# Binding the strand face of YabP

A protein surface made largely of β-strands poses a mixed chemical problem. It offers greasy side chains to be covered, but among them lie charged groups and backbone atoms that must give up water when a partner arrives. The target here, the sporulation protein YabP from Proteinivoraceae, presented such a surface to an 87-residue helical minibinder.

Target sequence: MSLEKQRENKEHKLVLTNQKKLEITGIEEVDSFNQEEIILVTFDNDLLAIKGEDLNVKNLSTDVGKVSIEGTVYEIIYAADKDSGKKGKGIIGKLFR

Starting binder: SEEERKAKLALQQQMFEVYNAVLEEVRAILALGLSEEESERRKQAVGMRHLARILELERKVEAMGSPSMDRFFDNFVDNVADLLAMN

Co-folded model of the target and the binder:
Amino acid sequence: MSLEKQRENKEHKLVLTNQKKLEITGIEEVDSFNQEEIILVTFDNDLLAIKGEDLNVKNLSTDVGKVSIEGTVYEIIYAADKDSGKKGKGIIGKLFR
Amino acid sequence: SEEERKAKLALQQQMFEVYNAVLEEVRAILALGLSEEESERRKQAVGMRHLARILELERKVEAMGSPSMDRFFDNFVDNVADLLAMN
């Protein structure tokens, strides 16, 4: 049984090089983008915000949900699935809004 | 599902390929130091060269029936339009 290989394909990992090059796996889709902010959805349906300057998505790979981003990265912020946006202004909504 | 996730990312990759191509072409135009009128003409030609591909991508996104992909496609078109308006 090669369950380990299947689970590696679902791994969520970030590698940031010199604040300029960010490679992320485990991304289900890109929610939105511009040169200052890229919002990603992880396989677990969490939101991941990349904030920076001159941000550009260079490549997307479907096998492991890999997103390659270049630019200057200032912030990397996780927010829980729609709990922070739709289900109210609890603790998470206050911290991230 | 895994197949749905891969299909979404494949379409988004195709949209980023278009966005990045337009970005490179517009930057090359701006580097030439042309008059505003000539720069606008050349940027319009860039838009026209990519239009058929963008319309094809629209059809593929519509066929998926995913509200998040519809919203992403609108964001993508807005970003391409912003590139074509760059000075």
């Amino acid at each position: 049984m090669s369950l380990e290989k299947q689970r590696e394909n679902k791994e969520h990992k970030l590698v940031l090089t010199n604040q300029k090059k960010l490679e992320i796996t485990g991304i289900e889709e890109v929610d939105s983008f511009n040169q200052e902010e890229i919002i990603l959805v992880t396989f677990d349906n969490d939101l991941l915000a990349i904030k920076g300057e001159d941000l550009n998505v260079k490549n997307l790979s479907t096998d492991v949900g890999k997103v390659s981003i270049e630019g200057t990265v200032y912030e990397i912020i996780y927010a829980a699935d729609k709990d922070s946006g739709k289900k109210g202004k609890g603790i998470i909504g206050k911290l991230f809004r | 599902s895994e197949e749905e996730r891969k299909a979404k990312l494949a379409l988004q990759q195709q949209m980023f390929e278009v966005y990045n191509a337009v970005l490179e072409e517009v930057r090359a135009i701006l580097a030439l130091g042309l008059s505003e009128e000539e720069s606008e003409r050349r940027k319009q030609a860039v838009g026209m060269r990519h239009l058929a591909r963008i319309l094809e991508l629209e059809r593929k996104v519509e066929a998926m029936g995913s509200p998040s992909m519809d919203r992403f496609f609108d964001n993508f078109v807005d970003n391409v339009a912003d590139l074509l308006a760059m000075n």

Nothing was measured in a laboratory: every structure was computed, and every effect was judged from the predicted interface. The binder met the target with helices 1 and 3. Each round mutated the best design so far, called the parent.

## The hydrophobic patch and its rim

Round 1 put glutamate in place of the binder's Lys6, which rested against the target's Thr62. For this variant, the predicted strength of binding persisted, and the parent was retained. Glutamate lay against Thr62 as well, suggesting that the contact depended little on charge.

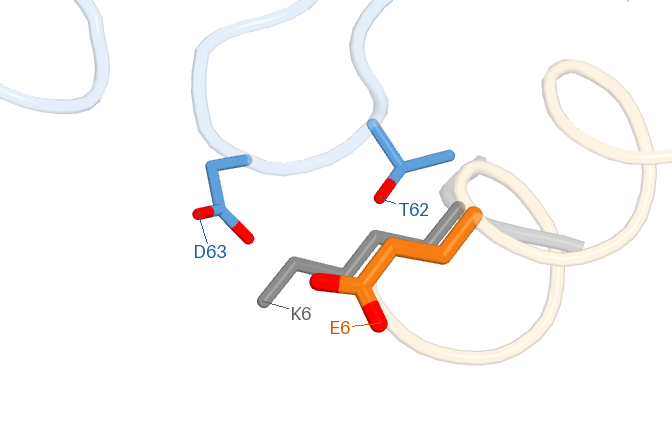
Glutamate in place of Lys6 near the target's Thr62 and Asp63, with the old side chain gray, the new one orange and target residues blue. In every panel, a dashed line is a polar contact in that particular model; the text follows the consensus of the predictions, so the two can differ.

Round 2 combined tyrosine in place of Leu9, leucine in place of Phe16 and leucine in place of Arg71. On the target, Leu9 had touched Glu28, Thr62 and Gly65; Phe16 had covered a hydrophobic patch of Val30, Phe33, Val57 and Leu60; and Arg71 had paired with Asp31. Together the mutations brought a steep decline in predicted binding. The variant could not be placed reliably on the target, and no single mutation could be blamed.

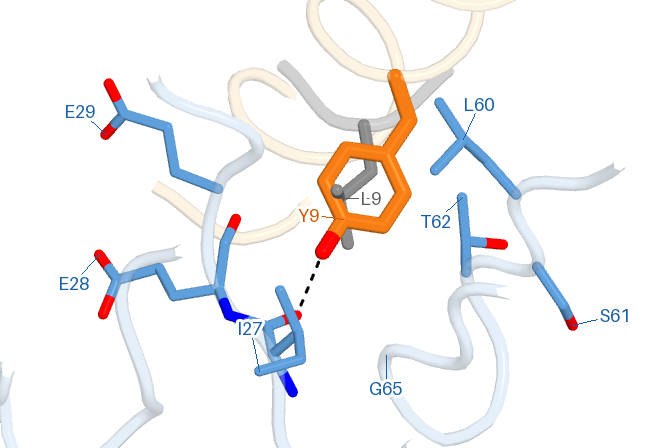
Tyrosine in place of Leu9, with target residues including Glu28, Thr62 and Gly65.

Round 3 tried tyrosine in place of Phe72, which lay on the target's Val30 and Phe33. The variant was dropped, as it was predicted to bind worse. Its binding position was uncertain, but a hydroxyl pushed against nonpolar groups could have lost its water without finding a partner.

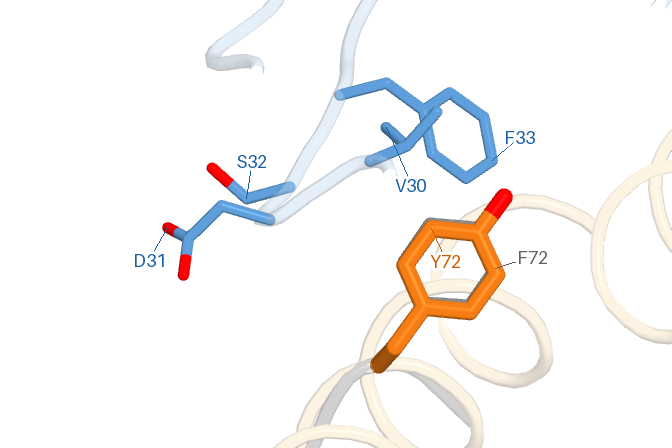
Tyrosine in place of Phe72, laid onto the parent's pose beside the target's Val30, Asp31, Ser32 and Phe33.

Round 4 put methionine in place of Phe16, the ring over the hydrophobic patch. This binder was expected to stick about as well as the parent, which stayed. Methionine kept the target's Phe33 and Val57 but lost Val30 and Leu60, while the binder's Phe76 reached Phe33. A flexible, nonpolar chain apparently made an adequate substitute.

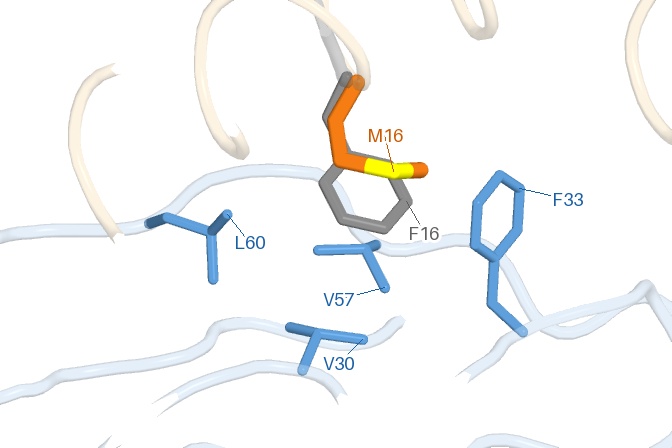
Methionine in place of Phe16, with the target's Val30, Phe33, Val57 and Leu60.

## Around the target's Asn56 and Phe33

Round 5 introduced arginine in place of Leu23, which only grazed the target's Asn56. The modelled interaction benefited, and this variant became the parent. Arginine settled against Asn56, while the binder's Phe76 gained contact with the target's Phe33, and Asn79 with Asn34. A long, polar side chain probably suited this polar edge better than leucine.

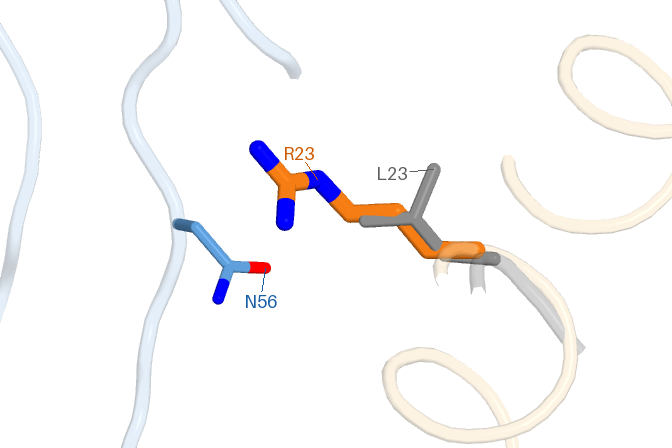
Arginine in place of Leu23, beside the target's Asn56.

Round 6 put valine in place of Asn79, which touched the target's Phe33 and Asn34 and hydrogen-bonded to the Phe33 backbone. Predicted binding strength held steady, so asparagine stayed. Valine kept the packing without the hydrogen bond, which therefore seemed dispensable when a compact side chain filled the space.

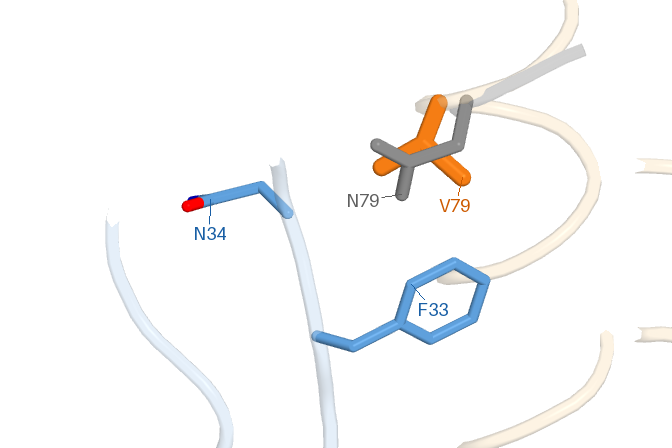
Valine in place of Asn79, with the target's Phe33 and Asn34.

Round 7 tested tyrosine in place of Phe16, on the target's Val30, Phe33, Val57 and Leu60. What followed was a large decline in computed binding. No dependable complex emerged. Since methionine had been tolerated, the likely trouble was the added hydroxyl, both polar and space-demanding, in a greasy site.

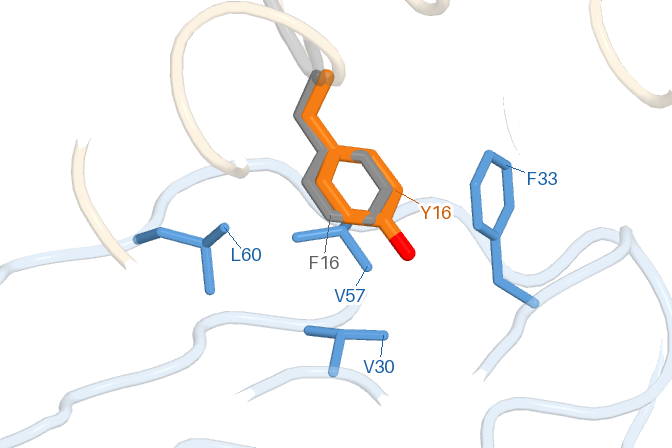
Tyrosine in place of Phe16, with the target's Val30, Phe33, Val57 and Leu60.

## Along the target's strands and neighbouring loops

Round 8 put glycine in place of Ala10, which only brushed the target's Thr62. The prediction was no gain and no loss, leaving the parent unchanged. Glycine was just as peripheral, so the missing methyl group had probably contributed little.

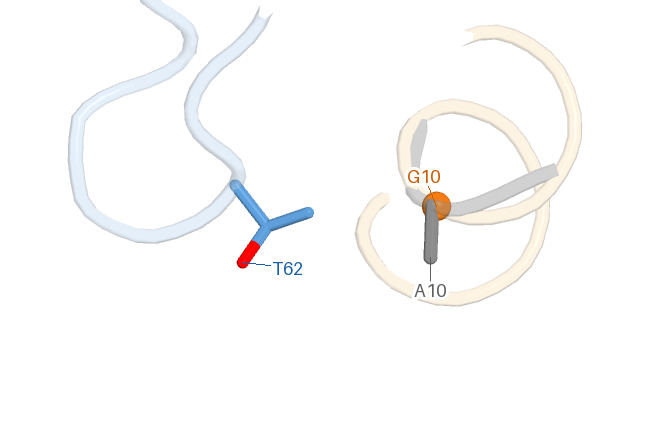
Glycine in place of Ala10, near the target's Thr62.

Round 9 introduced histidine in place of Asn75, which lay against the target's Ser32 and Phe33 and hydrogen-bonded to the Phe33 backbone. This binder was predicted to hold about as well as the parent and was not adopted. Histidine preserved those contacts, plausibly because a ring nitrogen can stand in for an amide. Nearby, the binder's Phe72 gained the target's Asp31, while Phe76 lost Phe33 and Asn79 lost Asn34.

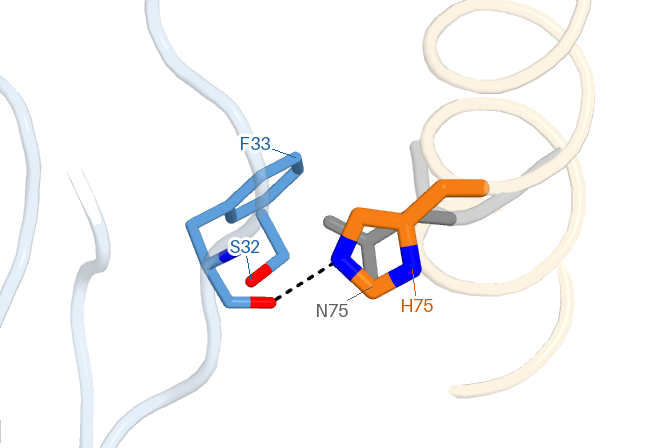
Histidine in place of Asn75, with the target's Ser32 and Phe33.

Round 10 tried arginine in place of Gln12, which packed against the target's Glu29 and Val30 and hydrogen-bonded to the Val30 backbone. The predicted interaction suffered badly. The variant had no trustworthy docked position. Despite the nearby glutamate, arginine was perhaps unable to reproduce the short amide's fit to the strand.

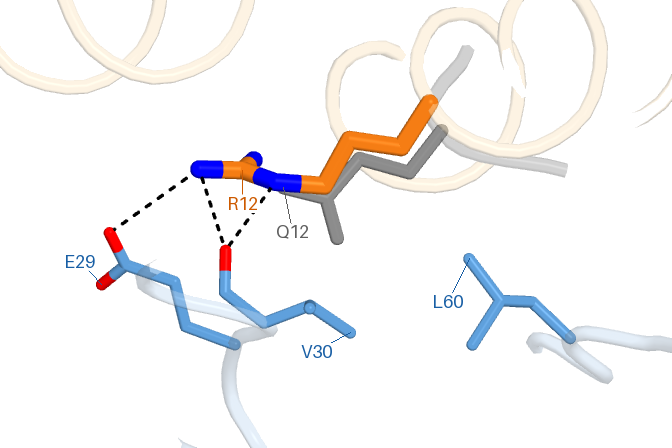
Arginine in place of Gln12, with the target's Glu29, Val30 and Leu60.

Round 11 put tyrosine in place of Asn79, the amide against the target's Phe33 and Asn34. Expected binding strength shrank sharply. The complex could not be modelled with confidence. Valine had given up the hydrogen bond harmlessly, so bulk was the likelier problem.

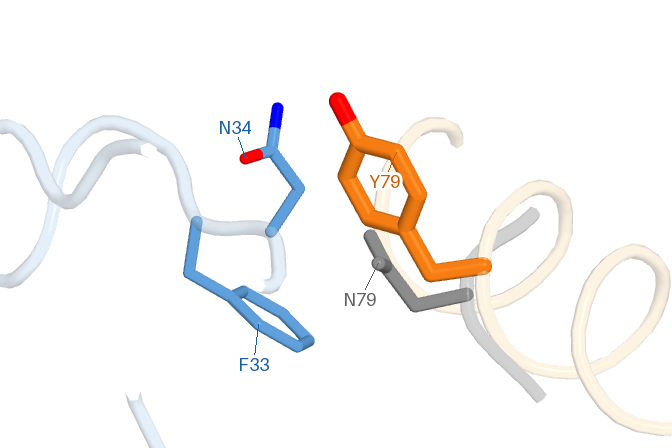
Tyrosine in place of Asn79, with the target's Phe33 and Asn34.

Round 12 introduced histidine in place of Lys8, which formed a salt bridge with the target's Glu29. The result was a large drop in predicted binding. Histidine made no lasting target contact, although the binder's Leu9 gained one with Leu60. Shorter and mostly uncharged, histidine probably could not replace the ion pair.

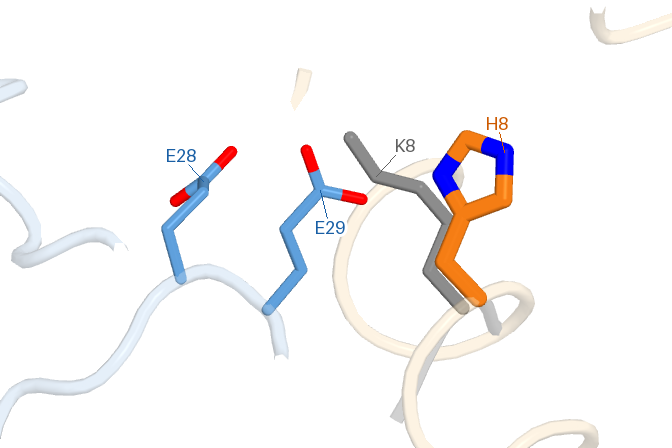
Histidine in place of Lys8, near the target's Glu28 and Glu29.

## Helix 2 and the polar edges

Round 13 put glutamate in place of Leu55, a helix 2 residue with no stable target contact. This variant was a keeper, predicted to bind better, and became the parent. Glutamate also stayed clear of the target, so the contacts did not explain the gain.

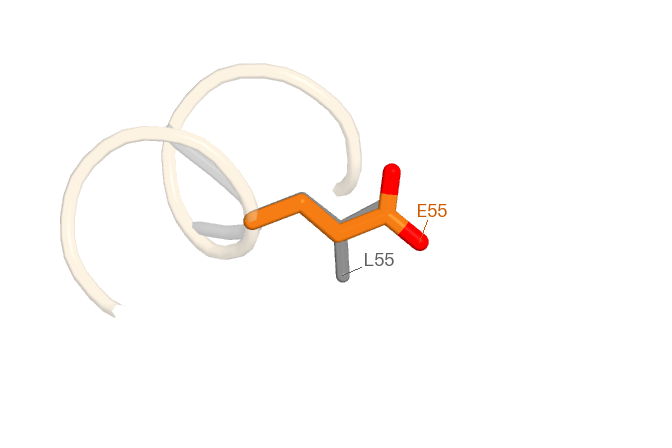
Glutamate in place of Leu55, with no target residue close enough to be drawn.

Round 14 tried tyrosine in place of Asn75, which bonded to the target's Phe33 backbone and touched Ser32 and Phe33. This binder was expected to stick far worse than the parent. Tyrosine retained only Ser32, and the binder's Asn79 lost the target's Asn34. Unlike histidine, the larger ring apparently could not bring a polar atom to the backbone.

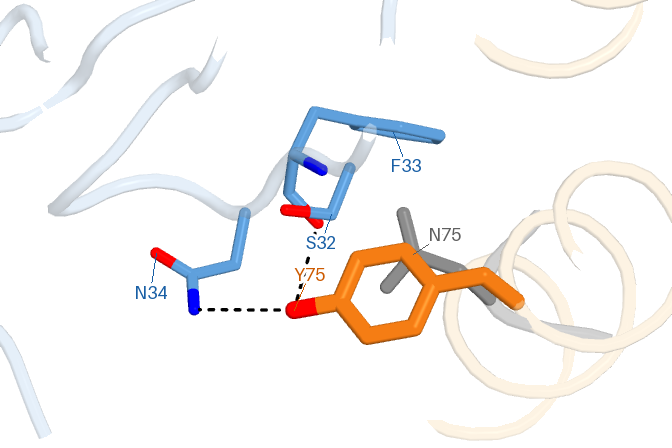
Tyrosine in place of Asn75, with the target's Ser32, Phe33 and Asn34.

Round 15 combined glutamine in place of Arg23, lysine in place of Glu36 and lysine in place of Met48. In this parent, Arg23 touched the target's Asn56 and formed a salt bridge with Asp54; the other two, on helix 2, had no regular target contact. The computed interaction benefited, and all three were carried forward. Gln23 gave up the salt bridge and hydrogen-bonded to Asn56, the binder's Gln13 gained packing against Asn59, and neither lysine engaged the target. The amide pairing may have helped, but its share could not be separated.

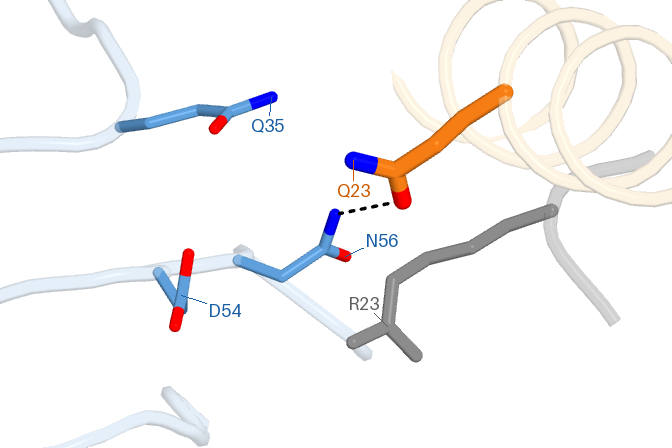
Glutamine in place of Arg23, with the target's Gln35, Asp54 and Asn56.

## Over the target's Val30

Round 16 combined isoleucine in place of Gln12, lysine in place of Met69 and leucine in place of Phe72. On the target, Gln12 had touched Glu29 and bonded to the Val30 backbone, Met69 had skimmed Glu29, and Phe72 had covered Val30 and Phe33. Predicted binding strength fell steeply. No reliable arrangement was found. Losing both an amide and an aromatic ring could have been responsible, though the effects were entangled.

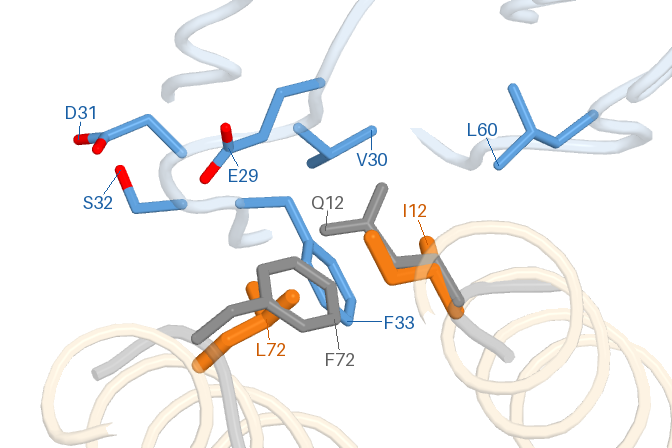
Leucine in place of Phe72 and isoleucine in place of Gln12, with target residues including Glu29, Val30 and Phe33.

Round 17 put leucine in place of Phe16 on the hydrophobic patch, this time alone. It brought a decline in modelled binding. Leucine kept the target's Phe33, Val57 and Leu60 but missed Val30, and the binder's Asn75 lost its packing on Phe33. Methionine had also missed Val30 without penalty, so leucine's shorter, branched shape was perhaps the difficulty.

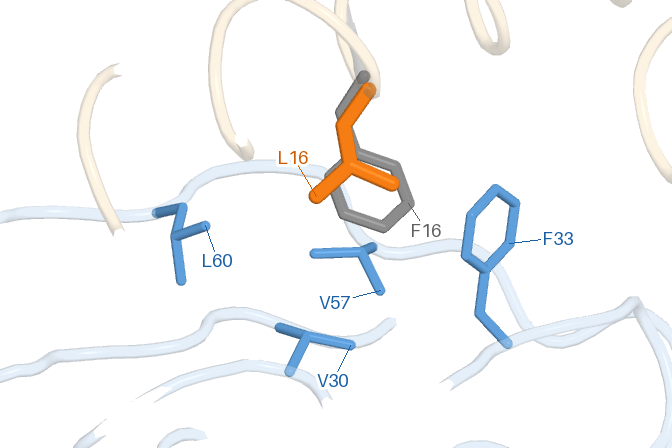
Leucine in place of Phe16, with the target's Val30, Phe33, Val57 and Leu60.

Round 18 introduced leucine in place of Gln12, the partner of the target's Glu29 and Val30. This variant was dropped, being predicted to bind far worse. Leucine packed against Val30 and Leu60 but could not bond to the backbone, and the binder shifted. Its Arg5 and Leu9 left the target's Glu28, and Ser68 lost its hydrogen bond to Glu29. Together with the arginine result, this suggested that the amide held the helix in register.

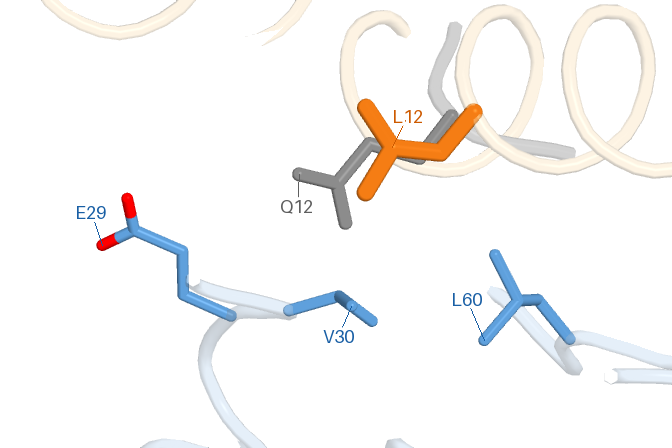
Leucine in place of Gln12, with the target's Glu29, Val30 and Leu60.

## What the site asks of a binder

The best design came from round 15. It differed from the start by Gln23, Lys36, Lys48 and Glu55, and was predicted to bind far better, with a confidently modelled interface.

Final binder: SEEERKAKLALQQQMFEVYNAVQEEVRAILALGLSKEESERRKQAVGKRHLARIEELERKVEAMGSPSMDRFFDNFVDNVADLLAMN

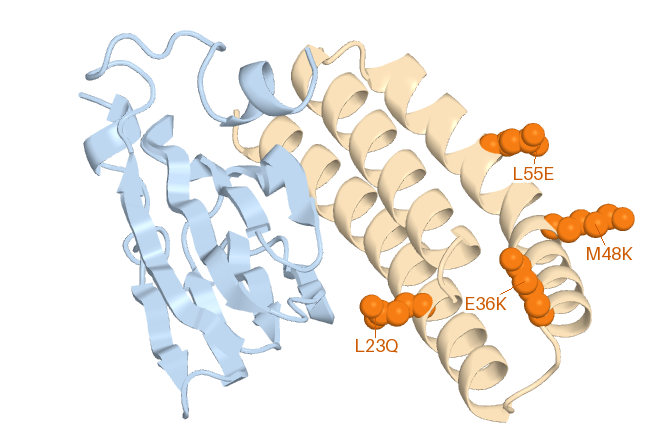
The final complex, with the target pale blue, the binder pale orange and the side chains that differ from the start as orange spheres.

The predictions favored a nonpolar center: phenylalanine or methionine at binder position 16 over the target's hydrophobic patch, and phenylalanine at 72 against Val30 and Phe33. Around it they favored well-fitted polar groups: Gln12 on the Val30 backbone, asparagine or histidine at 75 on the Phe33 backbone, and Lys8 opposite Glu29. Position 79 accepted a compact asparagine or valine, and the best designs placed a polar side chain at 23 beside Asn56. The binder's Gln13 and Asn20 also bonded to target backbone, but were never varied. Helix 2 carried the new charged residues without touching the target through them.

The predictions argued against tyrosine at binder positions 16, 72, 75 and 79, leucine at 16, histidine at 8, and every replacement tried for Gln12.